The starting design is a 113-residue nanobody modelled against a sequence from the WAPL (Wings apart-like) protein of Andropogoneae grasses.

Target sequence: MEAEEYGEMMESVDEVTFALDELRPAAQKRTRRASLLALRGICASAERRRVLRSQGLVQQIIDAILVLDIDDPPCAIAAGALLFVLASDVSTS

Starting nanobody: EVQLVESGGGVVQPGGSLRLSCVASRILSDENIFAWYRQTPGNQRDWLATIIGDTITFYADSVKGRFTVSRDNAKNTVYLQMNSLRPEDTALYYCRDIPTPYWGQGTLVTVSS

Predicted complex (target, then binder):
């Protein structure tokens, strides 16, 4: 396993952890948009989603998005895309 | 403009049941994501339930086991079945299509003790 690839995956874990802190209900709308867009970018990769799942972060992202009171279209679109891709990966019924 | 119309609220005794409806002004597809919220005066809206497609559902802990979200795409309608209602469920209930950042007027549910 190449060290460069491992480092990139662990940066994604750090980036997600930071974005989750910024999605707290008290966070400003400006930081919320940036965090949702960053999460959408990270979660577009199936490999990165697998790493995040192994760290227990996928469910944390889902939980954070579910409770958001989103009041602007870019955030709503990003939140919808995230829920769709993340819930489809772990679909249970 | 996109409108969501909530209905089905009313007055019910504790332990009773109600079924809320949310009708969209536009045609729905399996890719839409719908959520239900409720709000008491002076507070932020609380998330209750989300449905993605026909089968993927999420619930807040406070309503899990008592509330069920479902959808009927042929009728452009999302439902919230509420069972075992408690006085603390008294609130104004809203539904929302997650990609659309608009709120309807809501439907009032009153559970009298």
């Amino acid at each position: 396993m190449e060290a460069e690839e491992y480092g990139e995956m662990m940066e994604s874990v750090d980036e997600v952890t930071f974005a989750l802190d910024e999605l707290r209900p008290a966070a400003q709308k400006r930081t919320r948009r940036a965090s949702l867009l960053a999460l959408r970018g990270i979660c577009a990769s199936a490999e990165r989603r697998r790493v995040l799942r192994s760290q227990g972060l996928v469910q944390q992202i889902i939980d954070a998005i579910l409770v958001l009171d989103i009041d602007d279209p870019p955030c709503a679109i990003a939140a919808g895309a995230l829920l769709f891709v993340l819930a489809s990966d772990v679909s249970t019924s | 403009e996109v409108q969501l119309v909530e209905s089905g609220g009313g007055v019910v005794q504790p332990g009773g049941s109600l079924r809320l409806s949310c009708v969209a002004s536009r045609i729905l597809s399996d890719e839409n994501i719908f959520a239900w919220y409720r709000q008491t005066p002076g507070n932020q809206r609380d998330w209750l339930a989300t449905i993605i497609g026909d089968t993927i559902t999420f619930y807040a802990d406070s309503v899990k086991g008592r509330f069920t979200v479902s959808r009927d795409n042929a009728k452009n309608t999302v439902y919230l079945q509420m069972n075992s209602l408690r006085p603390e469920d008294t609130a104004l209930y809203y539904c929302r299509d997650i990609p659309t950042p608009y709120w309807g007027q809501g439907t009032l549910v009153t559970v009298s003790s």

The nanobody lies across a largely helical, nonpolar surface. Its W47, T50 and F58 gather around target L66, while its I33, I52 and I56 cover target G80, L83 and A87. In CDR3, I98 meets target A79, and R96 and P101 reach the acidic target loop spanning D69 to P73, where framework R45 also forms a salt bridge. Numbering is sequential along each chain, not by an antibody scheme.

All structures and binding changes described here are computed predictions, not measurements. Each trial makes replacements in the binder and is compared with the template, the best design up to that point.

## Trial 1: P99E

With P99E, the predicted association of the binder with the target deteriorates sharply. P99 in CDR3 only grazes target A76 and I77, and the variant cannot be placed reliably. Proline's restraint on the backbone may matter in this version of the loop.

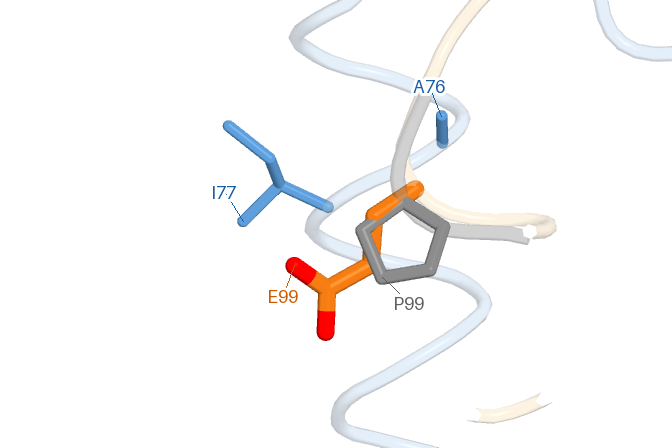
P99E, overlaid on the template's pose near target A76 and I77, with the old side chain gray, the new one orange and target residues blue. In every panel, a dashed line is a polar contact in that particular model; the description keeps to bonds found in a majority of the models.

## Trial 2: I52L and I98P

If I52L and I98P are made, binding is likely to be much poorer. In the template, I52 in CDR2 rests against target L83, and I98 against target A79. The variant has no dependable pose, and either leucine's different branching or proline's rigidity could be responsible.

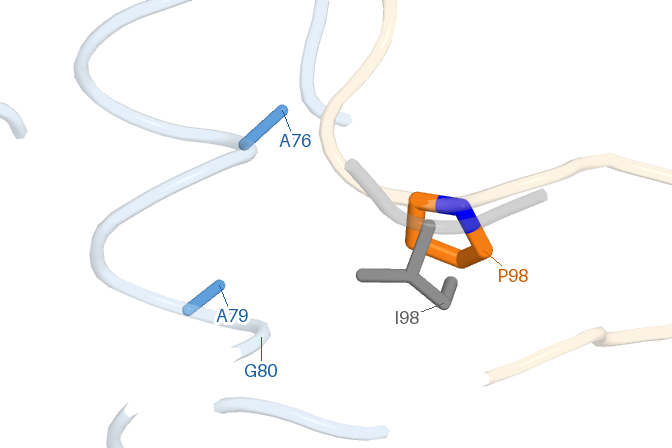
I98P, overlaid on the template's pose beside target A76, A79 and G80.

## Trial 3: I52Y

For I52Y, predicted affinity falls far below the template's. The contact with target L83 gives way to an uncertain placement, suggesting that a large aromatic ring has too little room against this helix.

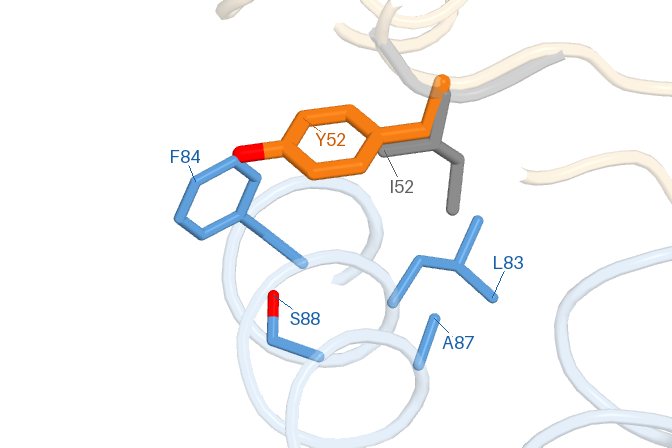
I52Y, overlaid on the template's pose near target L83, F84, A87 and S88.

## Trial 4: R96P

With R96P, the modelled association weakens greatly. R96 lies against target I70 and hydrogen-bonds to its backbone. Proline cannot donate that bond and may distort the base of CDR3, and no credible pose emerges.

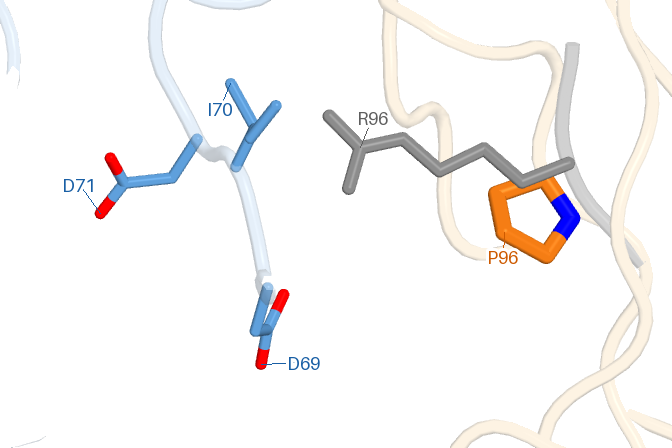
R96P, overlaid on the template's pose beside target D69, I70 and D71.

## Trial 5: E31F and P101I

If E31F and P101I are made, binding is likely to be better. E31 in CDR1 only brushes target F84, whereas F31 settles against target G80, A81 and F84. I101 keeps the proline's contacts with target D71 and P73 and adds D72.

An aromatic ring plausibly suits the nonpolar patch better than a carboxylate, although the two replacements cannot be credited separately. Both enter the template.

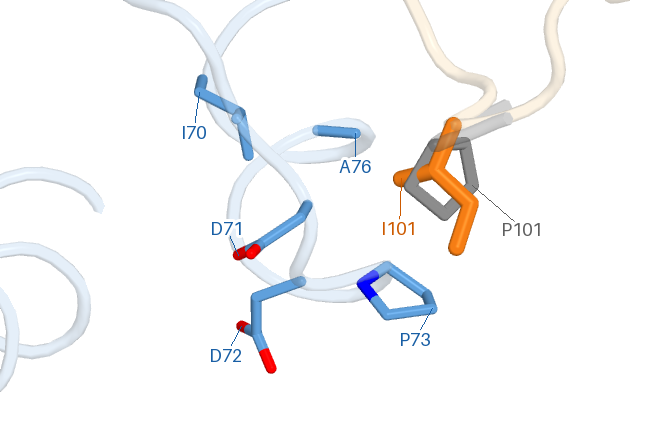
P101I beside target I70, D71, D72, P73 and A76.

## Trial 6: R96V and I98G

For R96V with I98G, expected affinity is greatly diminished. Valine cannot reproduce the hydrogen bond from R96 to target I70, and glycine removes a side chain that skims target A76, G80 and L83. The variant finds no convincing placement, perhaps because CDR3 loses support.

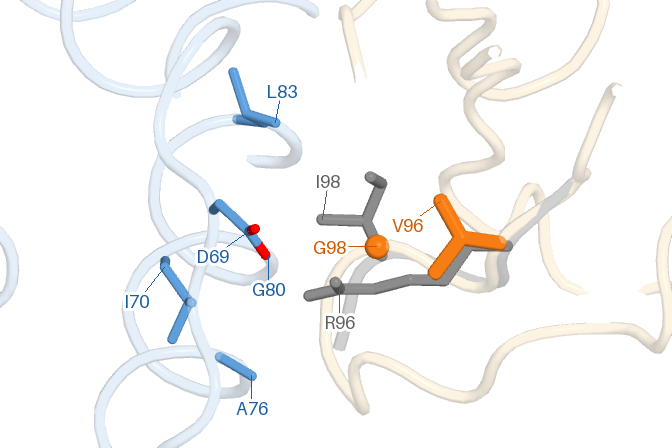
R96V and I98G, overlaid on the template's pose near target D69, I70, A76, G80 and L83.

## Trial 7: I56V and I101A

With I56V and I101A, the predicted association deteriorates. V56 in CDR2 only just reaches target A87, which isoleucine covers. A101 trades firm contact with target D71, D72 and P73 for glancing contact with I70, D71 and A76. Both side chains may be too short, and contacts gained elsewhere do not compensate.

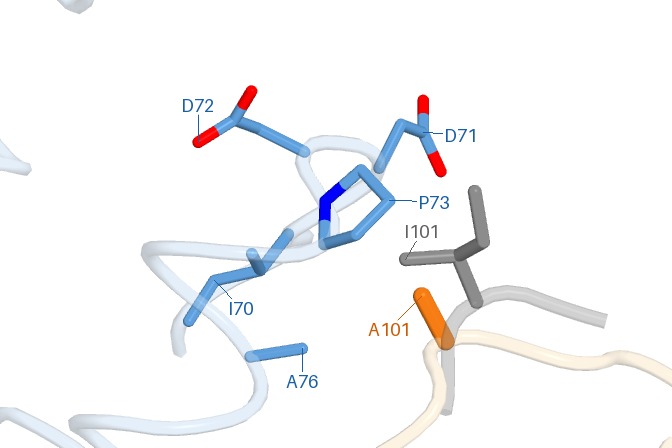
I101A near target I70, D71, D72, P73 and A76.

## Trial 8: I52V and I98V

If I52V and I98V are made, binding is expected to be better. V52 keeps target A87 but releases L83, and V98 skims the same target residues as I98. Elsewhere, binder Y37 gains a hydrogen bond to the backbone of target L68, R45 pairs with target D69 and F58 reaches target A87, while R96 loses its bond to target I70.

Slightly smaller side chains with the same β-branching may let the whole binder seat more comfortably. Both replacements are carried forward.

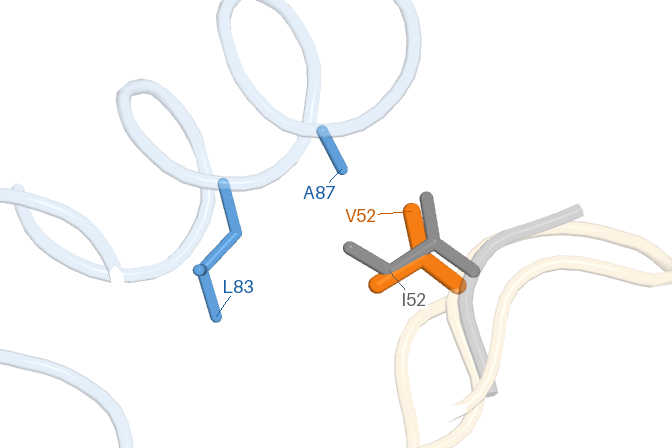
I52V beside target L83 and A87.

## Trial 9: P99L

For P99L, predicted affinity is lower than the template's. P99 now sits against target G80 and shares a backbone hydrogen bond with target I77, whereas leucine only grazes these residues and A76. Binder Y37 and R96 also lose their hydrogen bonds to target L68, so the binder appears to shift.

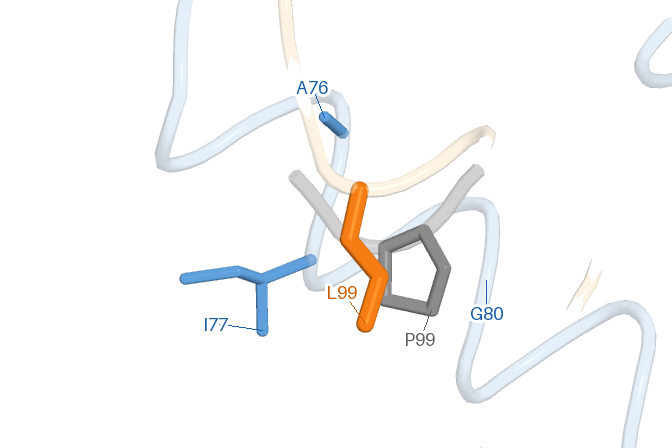
P99L near target A76, I77 and G80.

## Trial 10: P99E

With P99E on the current template, the predicted association improves. E99 gives up the bond to target I77 but, unlike leucine, stays against G80. Binder V52 gains target F84, while F31 leaves target G80 and A81.

No salt bridge appears, and the contacts do not clearly explain the gain. The same replacement scores far worse in trial 1, so its effect evidently depends on the intervening changes. E99 joins the template.

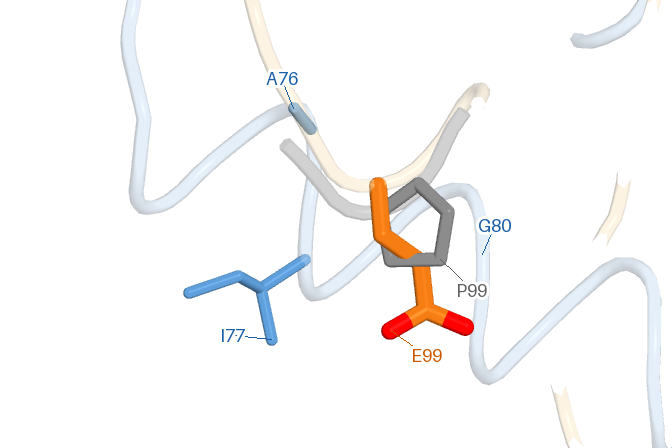
P99E near target A76, I77 and G80.

## Trial 11: I101L

If I101L is made, binding is likely to be far poorer. Yet leucine retains target D71, D72 and P73 and adds I70 and A76, and binder R96 regains its bond to target I70. These contacts do not account for the loss, though isoleucine's β-branch might help shape CDR3.

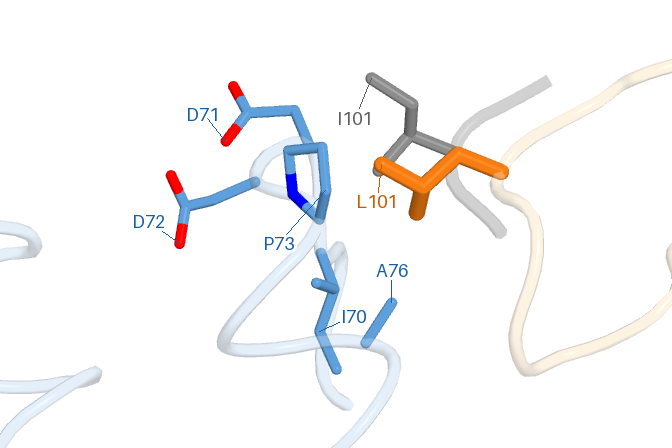
I101L beside target I70, D71, D72, P73 and A76.

## Trial 12: V98I and E99I

For V98I with E99I, modelled affinity declines. I98 closes onto target G80, but I99 withdraws from it and merely brushes target A76. Binder I33 and V52 both lose target F84, suggesting that the altered CDR3 disturbs packing farther along the helix.

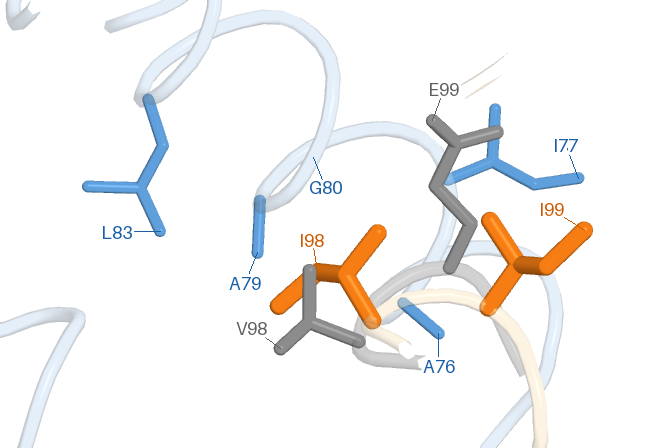
V98I and E99I near target A76, I77, A79, G80 and L83.

## Trial 13: V52L and T100N

With V52L and T100N, the computed association deteriorates severely. V52 fits against target F84 and A87, T100 in CDR3 lightly meets target A76, and the variant has no trustworthy pose. As in trial 2, leucine may fit position 52 poorly, but neither trial isolates it.

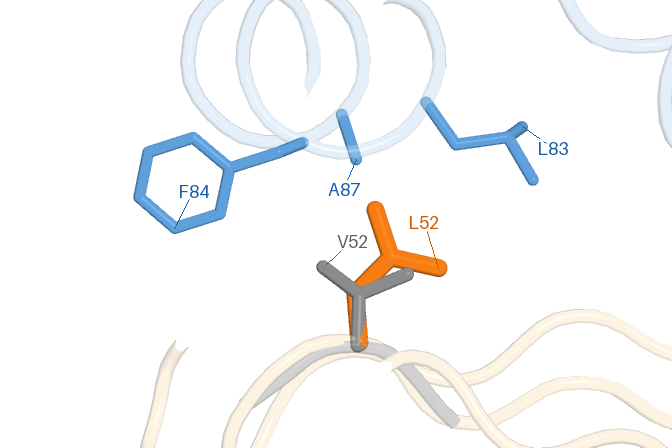
V52L, overlaid on the template's pose near target L83, F84 and A87.

## Trial 14: E99I and I101G

If E99I and I101G are made, binding is expected to be much poorer. The pair replaces the glutamate lying against target G80 and deletes the side chain covering target D71, D72 and P73. The placement becomes unreliable, possibly because CDR3 is both looser and less well anchored.

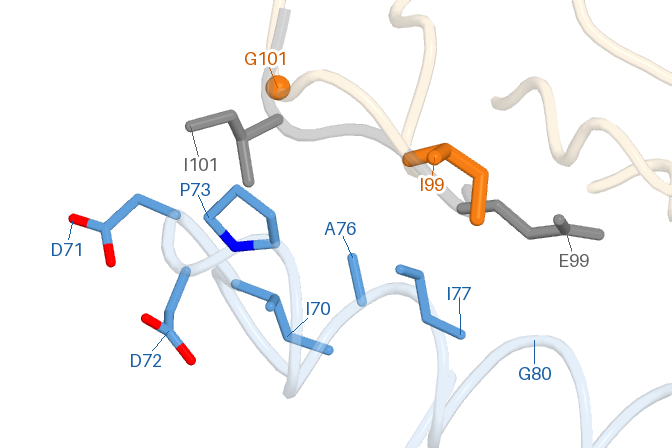
E99I and I101G, overlaid on the template's pose near target I70, D71, D72, P73, A76, I77 and G80.

## Trial 15: I56T

For I56T, predicted affinity drops steeply. I56 covers target A87 and S91, and with threonine no pose is well supported. Threonine keeps the β-branch but is shorter and polar, which points to a need for nonpolar bulk here.

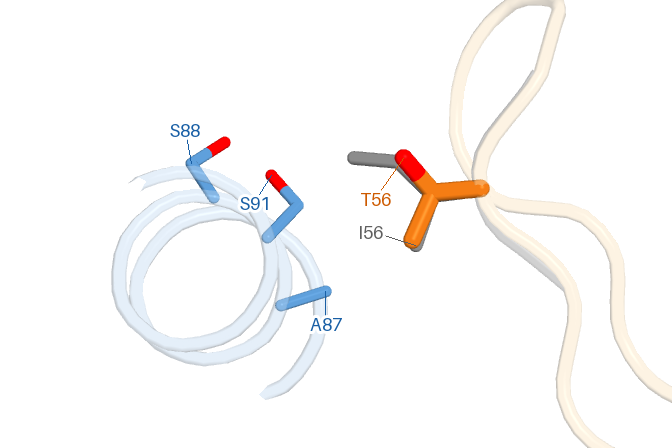
I56T, overlaid on the template's pose beside target A87, S88 and S91.

## Trial 16: R96M

With R96M, the predicted association is far weaker. R96 has no persistent target contact in this template, yet the methionine variant cannot be placed with confidence. Direct contacts do not explain this; the arginine may support CDR3 or complement the nearby acidic target loop from a distance.

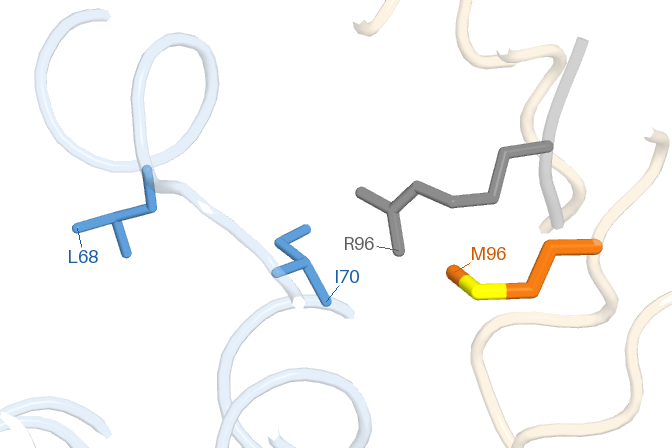
R96M near target L68 and I70.

## What the target wants from a binder

The best design comes from trial 10 and carries E31F, I52V, I98V, P99E and P101I. It is predicted to bind far better than the starting design, with moderate confidence in its interface.

Final nanobody: EVQLVESGGGVVQPGGSLRLSCVASRILSDFNIFAWYRQTPGNQRDWLATIVGDTITFYADSVKGRFTVSRDNAKNTVYLQMNSLRPEDTALYYCRDVETIYWGQGTLVTVSS

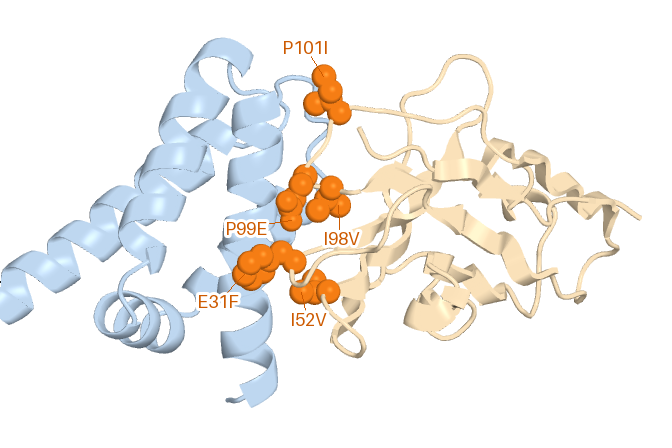
The final complex, with the target pale blue, the binder pale orange and side chains that differ from the start as orange spheres.

The predictions favor a mostly nonpolar, closely fitted binding face. Binder W47, T50 and F58, never varied here, cover the patch around target L66. Along the target helix from G80 to S91, the preferred set is an aromatic F31, aliphatic I33, compact V52 and the full hydrophobic length of I56.

In CDR3, the predictions favor arginine at 96, valine at 98 and isoleucine at 101, the last against target D71 to P73. Glutamate at 99, against target G80, is favored only with the other replacements in place.

They disfavor tyrosine at 52, threonine at 56, leucine at 99 or 101, and proline or methionine at 96. Leucine at 52, and glycine or alanine in CDR3, are also suspect, though tested only in pairs. Side-chain shape and context appear to matter more on this surface than the number of contacts.